A tyrosine lies on the face of the target's β-sheet, between a strand that the binder pairs with and a region where the binder's helices settle. The target is the endoribonuclease YbeY from Candidatus Mycoplasma haemohominis, and the binder is a 74-residue miniprotein. All structures and changes in binding described here come from calculation, not experiment.

Target sequence: MDNYLERIFLIFLNRFNLINRKLFVEIGIFEADVIRKLNKRYRGKDLETDVLSFPMEPQSGEKLLGAVYFCYSIIENKYEDVLFGFCFLFAHSLLHLIGYEHNEEMFSIQDEIIREVFE

Starting binder: RVLLFFVLATTDDGVTIYIDFYRDKDKYTVIDRSGRVIKEIPEDNEDLQELLRLLDSDDPDIEEIEKAVRKLFQ

A model of the two together, with the target as the first chain:
Amino acid sequence: MDNYLERIFLIFLNRFNLINRKLFVEIGIFEADVIRKLNKRYRGKDLETDVLSFPMEPQSGEKLLGAVYFCYSIIENKYEDVLFGFCFLFAHSLLHLIGYEHNEEMFSIQDEIIREVFE
Amino acid sequence: RVLLFFVLATTDDGVTIYIDFYRDKDKYTVIDRSGRVIKEIPEDNEDLQELLRLLDSDDPDIEEIEKAVRKLFQ
Repeated sequence: MDNYLERIFLIFLNRFNLINRKLFVEIGIFEADVIRKLNKRYRGKDLETDVLSFPMEPQSGEKLLGAVYFCYSIIENKYEDVLFGFCFLFAHSLLHLIGYEHNEEMFSIQDEIIREVFE
Repeated sequence: RVLLFFVLATTDDGVTIYIDFYRDKDKYTVIDRSGRVIKEIPEDNEDLQELLRLLDSDDPDIEEIEKAVRKLFQ
């Protein structure tokens, strides 16, 4: 799984000409209780969810793009191919971190990234 | 519980690097991309306990969690 998330990050960075910006992303894989509490605090929803994304402004000399927190149990139940589920959600989350909203353009780019990583 | 926590970053050469943080029995292990252990954090480490406390909060704060994570990887 780590190799695929790394490849997605590279494809994403190259796609947006960000490779030279020294960006990093934090990834957490948590149990549902942690995700539910975060979802309640930041989204107002006391519900478990498969992924949460937190854009973060750089406050240091390094550029933190943000954090992506996955709920393992929900992804495992939702996707027959768990690896595909993580990759799909990660590509989706990265686009959110740079300000994309759910629209046709975002979904098209997400699909392009997923096709490239699995080719 | 924290199952896996890691960072993806780019270098000046365009090479991605990552640092994995995972629980192994009574300790947490920081490993590099090749699986080599670069740091072991005992369960009673004060900085680790602060991170775990923040994650177990009834109202977790992502900015405090991020600060605690960075402190562990210094």

The binder's first strand runs along target residues Leu23 to Ile29, its helices approach the sheet around that tyrosine, Tyr69, and the loop between them meets a target helix. Each design mutates the incumbent, the best binder so far, and is compared with it.

## Design 1: the loop between the helices

Pro60Glu replaces a proline resting against target Lys37 and Leu38, while Asp61Thr removes a salt bridge to target Arg41 and a hydrogen bond to Tyr42. Predicted affinity is far lower, and the starting binder stays. No reliable complex emerges, so the cause is uncertain, although the loop probably loses both rigidity and a polar anchor.

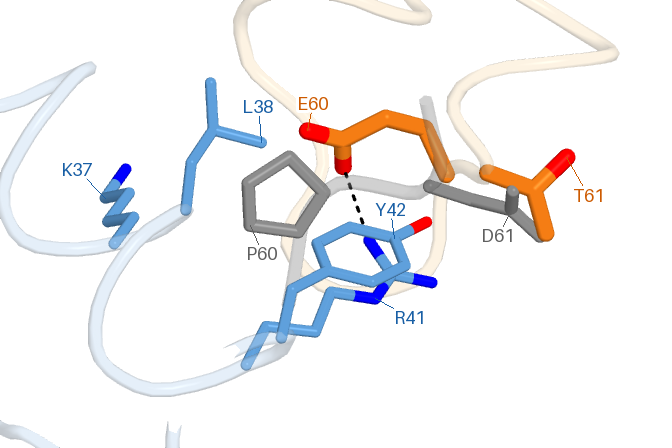
Pro60Glu and Asp61Thr near target Lys37, Leu38, Arg41 and Tyr42, with old side chains gray, new ones orange and target residues blue. Throughout, dashed lines are the polar contacts of just the one model drawn; some don't hold up in repeat predictions, and the text doesn't count them.

## Design 2: around target Glu26

Phe5Tyr alters a first-strand ring lying over target Glu26, Gly28, Phe30 and Tyr69. Glu66Arg, in the second helix, reverses a charge that touches target Met56 and Leu64 and sits near Glu26. Predicted binding is improved, and this becomes the incumbent. Tyr5 keeps the packing and hydrogen-bonds to target Glu26 and Tyr69, while Arg66 turns a repulsion into a salt bridge with Glu26. Either or both could explain the gain.

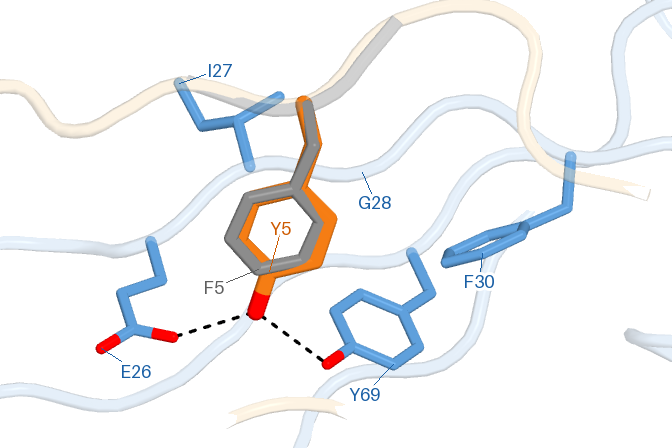
Phe5Tyr with target Glu26, Gly28, Phe30 and Tyr69.

## Design 3: positions 8 and 66

Leu8Val shortens a strand residue that fills a pocket lined by target Leu5, Phe9, Val25, Ile27 and Phe90, and Arg66Phe removes the new salt bridge. The modelled interaction gets weaker. Of the pocket side chains, Val8 reaches only Phe9. Phe66 touches target Glu26 and Met56 without pairing charges, and binder Tyr5 loses its bond to target Tyr69. An underfilled pocket and lost polar contacts probably both matter.

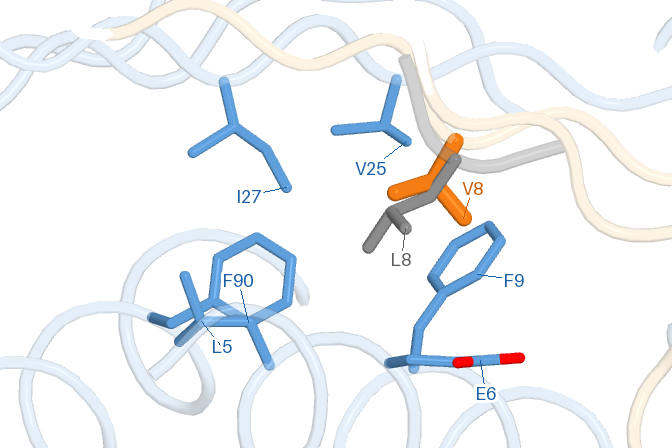
Leu8Val with target Leu5, Phe9, Val25, Ile27 and Phe90.

## Design 4: two strand leucines

Leu3Gln changes a residue touching target Ile29, Glu31 and Tyr72, and Leu8Gly deletes the pocket side chain. The result is a large predicted loss. Gln3 retains only Ile29, while Gly8 leaves the pocket empty and loses its backbone bond to target Val25. Glycine's flexibility may also loosen the strand.

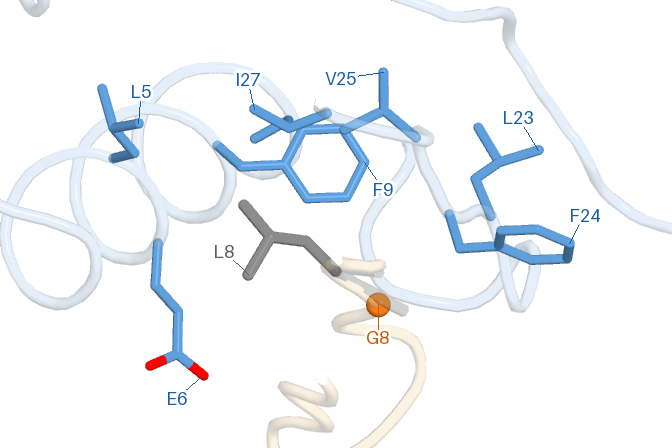
Leu8Gly with target Leu5, Phe9, Val25 and Ile27.

## Design 5: three scattered sites

Arg1Glu changes the terminal residue beside target Glu31, Ser57Pro a loop residue with a backbone bond to target Lys37, and Arg70Leu a helix residue that grazes target Glu26. Predicted affinity is lower. Glu1 puts like charges together, and Pro57 loses the Lys37 bond, although binder Asp58 makes one instead. Leu70 finds target Met56 and Leu64, but binder Tyr5 loses several contacts. No single cause stands out.

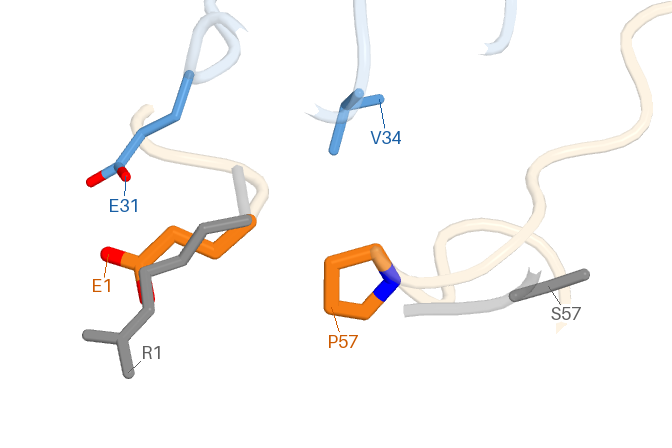
Arg1Glu and Ser57Pro with target Glu31 and Val34.

## Design 6: strand and loop together

Val2Leu and Phe6Leu alter strand residues touching target Phe30 and Ile27, respectively, and Pro60Glu again replaces the proline beside target Lys37 and Leu38. Predicted binding is greatly reduced. Both leucines keep those partners, whereas Glu60 loses Leu38. Since design 1 shares Pro60Glu, losing the proline is the likeliest cause, though it is never tested alone.

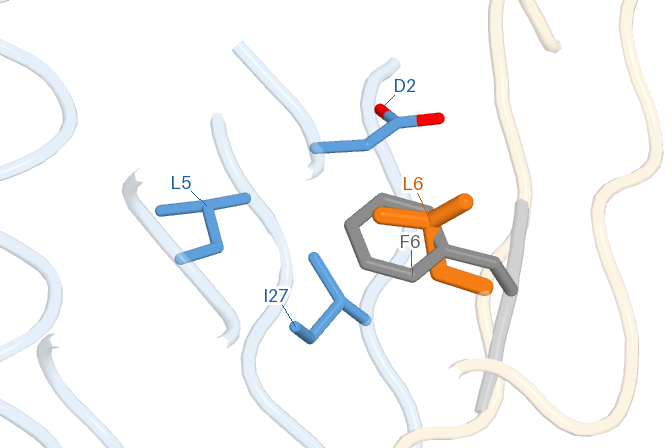
Phe6Leu with target Asp2, Leu5 and Ile27.

## Design 7: positions 3 and 33

Leu3Phe enlarges the residue against target Ile29, Glu31 and Tyr72, while Arg33Pro removes a loop's salt bridge to target Glu6. The pair is predicted to be tolerated, and the incumbent stays. Phe3 shifts to target Phe30, and Pro33 makes no lasting contact, suggesting that neither original interaction is essential.

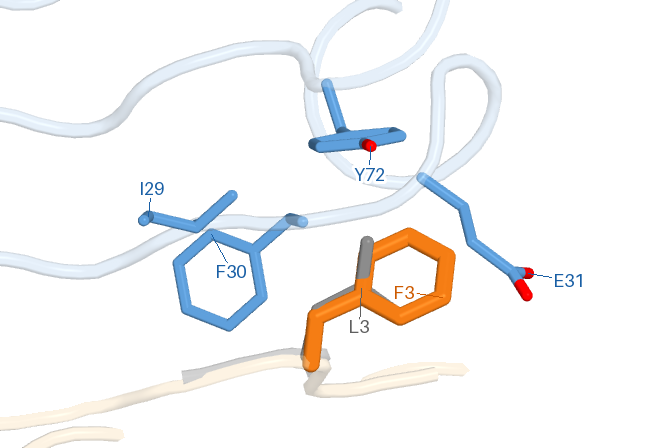
Leu3Phe with target Ile29, Phe30, Glu31 and Tyr72.

## Design 8: both ends of the strand and a helix

Leu4Tyr changes a residue paired with target Ile29, Thr10Gln one that bonds to target Leu23 and touches Leu13, and Leu55Val a first-helix residue against target Phe30 and Val34. Predicted binding is essentially unchanged. Tyr4 and Val55 keep the same partners, and Gln10 also reaches target Ile19 and Lys22. Those extra contacts bring no evident benefit.

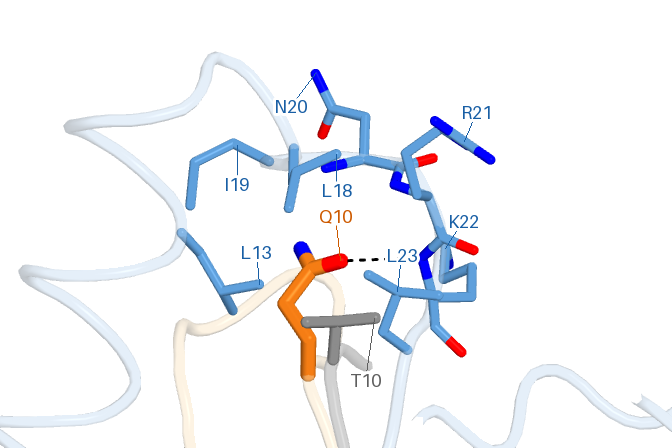
Thr10Gln with target Leu13, Ile19, Lys22 and Leu23.

## Design 9: three larger side chains

Tyr5Trp replaces the ring bonded to target Glu26 and Tyr69. Asp56Met alters a helix residue with a backbone bond to target Lys37, near Asp33, and Pro60Phe replaces the proline against target Leu38. The combination is predicted to be highly damaging, and the complex cannot be placed with confidence. Tryptophan may not fit the tyrosine's space, but losing the proline could suffice.

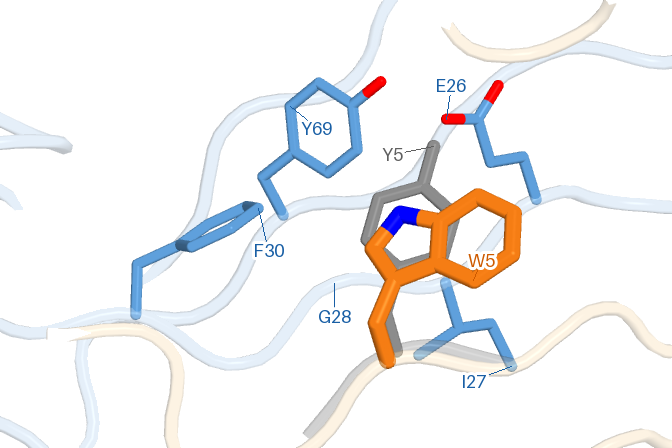
Tyr5Trp with target Glu26, Gly28, Phe30 and Tyr69.

## Design 10: the two helices

Leu55Met changes the contact with target Phe30 and Val34, Asp56Glu lengthens the acid near target Asp33, and Ile65Gln replaces a residue that only brushes target Leu38 and Tyr69. The modelled interaction gets much weaker, with no trustworthy binding arrangement. The earlier contacts do not explain this, though a polar Gln65 might disturb the binder's own core.

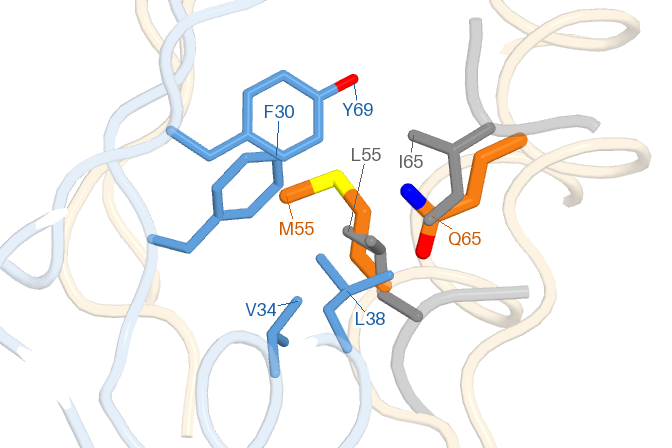
Leu55Met and Ile65Gln, laid onto the earlier design's pose, with target Phe30, Val34, Leu38 and Tyr69.

## Design 11: beside target Phe24

Val7Met and Ala9Gly change strand residues that both touch target Phe24. Predicted affinity holds about level. Met7 extends to target Glu26, while Gly9 makes only glancing contact. These positions seem permissive, or the effects cancel.

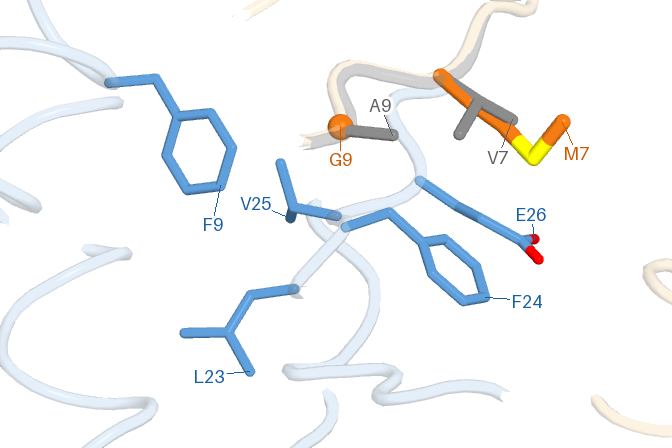
Val7Met and Ala9Gly with target Phe9, Leu23, Phe24 and Glu26.

## Design 12: positions 5 and 60

Tyr5Leu removes the ring and hydroxyl that engage target Glu26, Phe30 and Tyr69, while Pro60Trp adds bulk beside target Lys37 and Leu38. A large predicted loss follows, with no dependable complex. Leucine cannot make the tyrosine's side-chain hydrogen bonds, but the missing proline again prevents separating the causes.

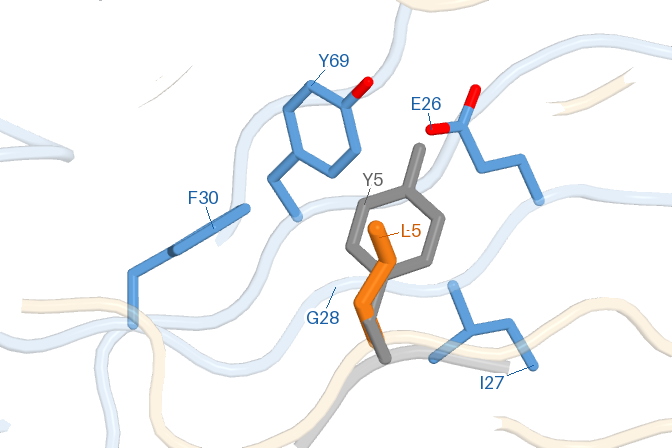
Tyr5Leu with target Glu26, Gly28, Phe30 and Tyr69.

## Design 13: polarity and charge

Phe6Asn makes the residue against target Ile27 polar, Leu55Ile reshapes the contact with target Phe30 and Val34, and Asp59Arg reverses a loop charge paired with target Arg41. Predicted binding is about the same. Asn6 keeps its backbone pairing and hydrogen-bonds to target Asp2, and Ile55 keeps both partners. Arg59 retains the backbone bond to Arg41 despite the like charge, suggesting that this salt bridge is dispensable.

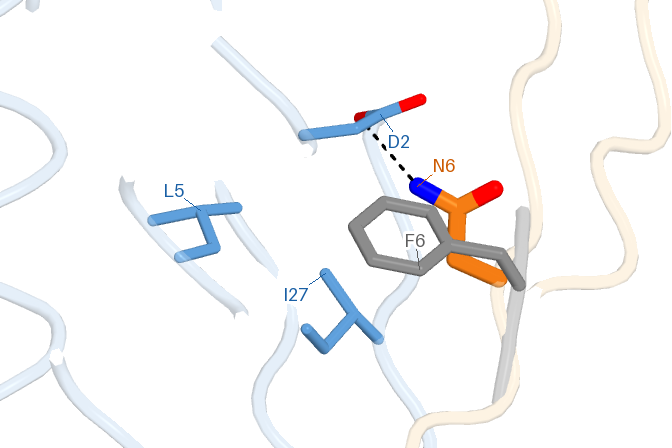
Phe6Asn with target Asp2, Leu5 and Ile27.

## Design 14: hydrophobic exchanges

Leu4Phe sits at target Ile29, and Leu55Ile at target Phe30 and Val34. Ile62Leu changes the start of the second helix, against target Tyr42, Phe54, Met56 and Tyr69. Predicted affinity falls. Phe4 keeps its contacts, Ile55 loses Phe30, Leu62 loses Met56, and binder Asp61 no longer bonds to target Tyr42. Because Tyr4 and Ile55 appeared in tolerated designs, leucine's shape at 62 is the leading suspect.

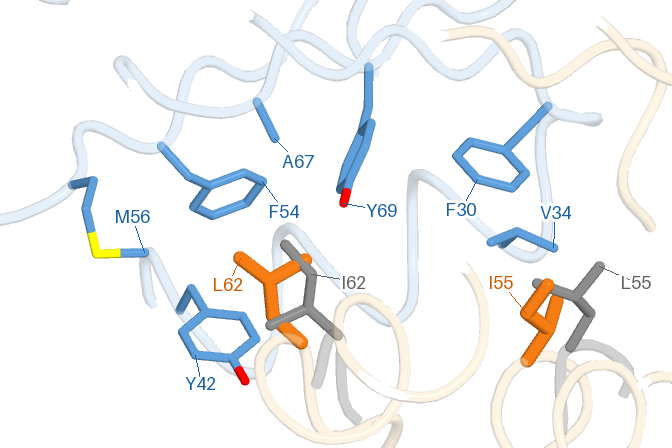
Ile62Leu and Leu55Ile with target Phe30, Val34, Tyr42, Phe54, Met56 and Tyr69.

## Design 15: two polar contacts

Tyr5Arg replaces the partner of target Glu26 and Tyr69, and Asp61Tyr that of target Arg41 and Tyr42. Together they are predicted to be severely damaging, leaving no credible bound structure. Arginine could in principle pair with Glu26, but it lacks the aromatic ring, and tyrosine cannot supply the aspartate's charge.

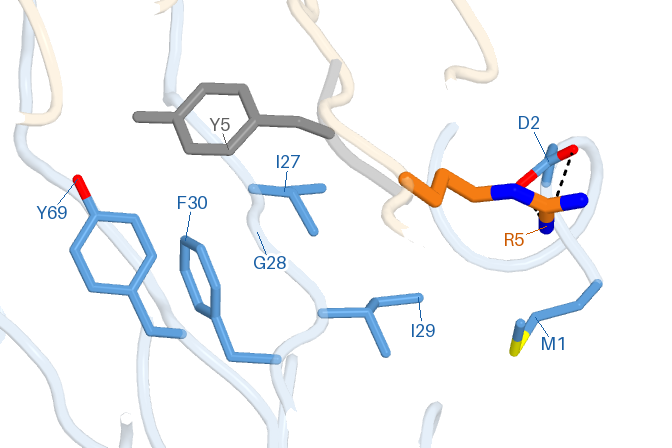
Tyr5Arg with target Asp2, Gly28, Phe30 and Tyr69.

## Design 16: positions 4, 8 and 63

Leu4Ala trims the residue at target Ile29, Leu8Ile reshapes the occupant of the target Phe9 pocket, and Glu63Asp shortens a helix residue that skims target Met56. There is no clear predicted gain or loss. Ala4 keeps its backbone pairing, Asp63 has no steady contact, and Ile8 reaches nearly all of the pocket. Unlike valine, isoleucine appears large enough.

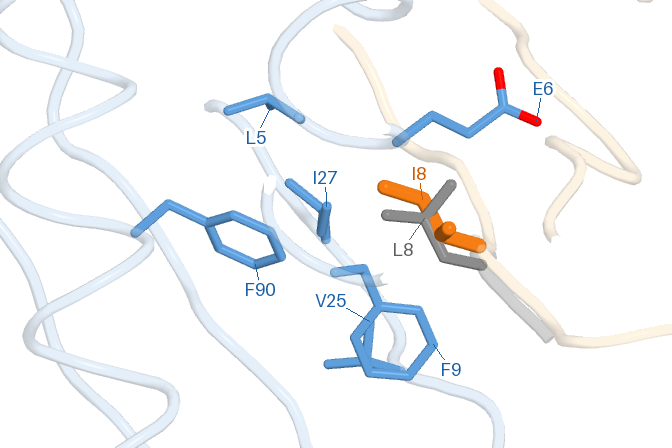
Leu8Ile with target Leu5, Phe9, Val25, Ile27 and Phe90.

## Design 17: positions 6, 8 and 62

Phe6Met puts a flexible chain against target Ile27, Leu8Ile revisits the pocket, and Ile62Val shortens the residue touching target Tyr42, Phe54, Met56 and Tyr69. Predicted affinity is much higher, making this the incumbent. Met6 also reaches target Asp2 and Leu5, and Ile8 fills the pocket. Val62 loses Met56 but keeps the aromatic contacts, perhaps helped by sharing isoleucine's β-branching, which leucine lacks. Binder Thr16 and Tyr18 gain contacts with target Glu6. The second strand may therefore seat more closely, although no one mutation can take the credit.

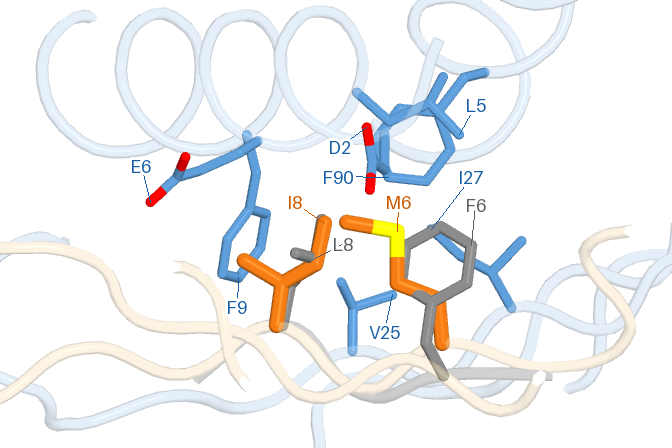
Leu8Ile and Phe6Met with target Asp2, Leu5, Phe9, Val25, Ile27 and Phe90.

## What the target wants

Design 17 is the best overall, with far higher predicted affinity than the start and a confidently modelled interface. It carries Phe5Tyr, Phe6Met, Leu8Ile, Ile62Val and Glu66Arg.

Final binder: RVLLYMVIATTDDGVTIYIDFYRDKDKYTVIDRSGRVIKEIPEDNEDLQELLRLLDSDDPDVEEIRKAVRKLFQ

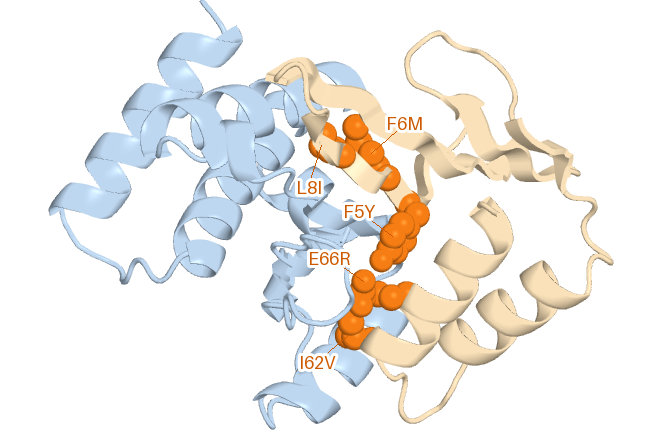
The final complex, with the target pale blue, the binder pale orange and side chains that differ from the start as orange spheres.

The predictions favor a binder strand paired with target Leu23 to Ile29, with leucine or isoleucine at binder position 8 to fill the pocket around target Phe9. Methionine suits position 6, though asparagine is also tolerated. Target Glu26 is best met by binder Tyr5, which also bonds to target Tyr69, and a positive charge at binder position 66.

Against the target's Lys37 to Tyr42 stretch, the predictions favor keeping binder Pro60 and Asp61, followed by a β-branched valine or isoleucine at 62. Binder positions 4, 7, 9, 10, 33 and 59 appear more forgiving. Avoid small residues at 8, leucine at 62, and replacements of Tyr5, Pro60 or Asp61, bearing in mind that each was tested only alongside other mutations.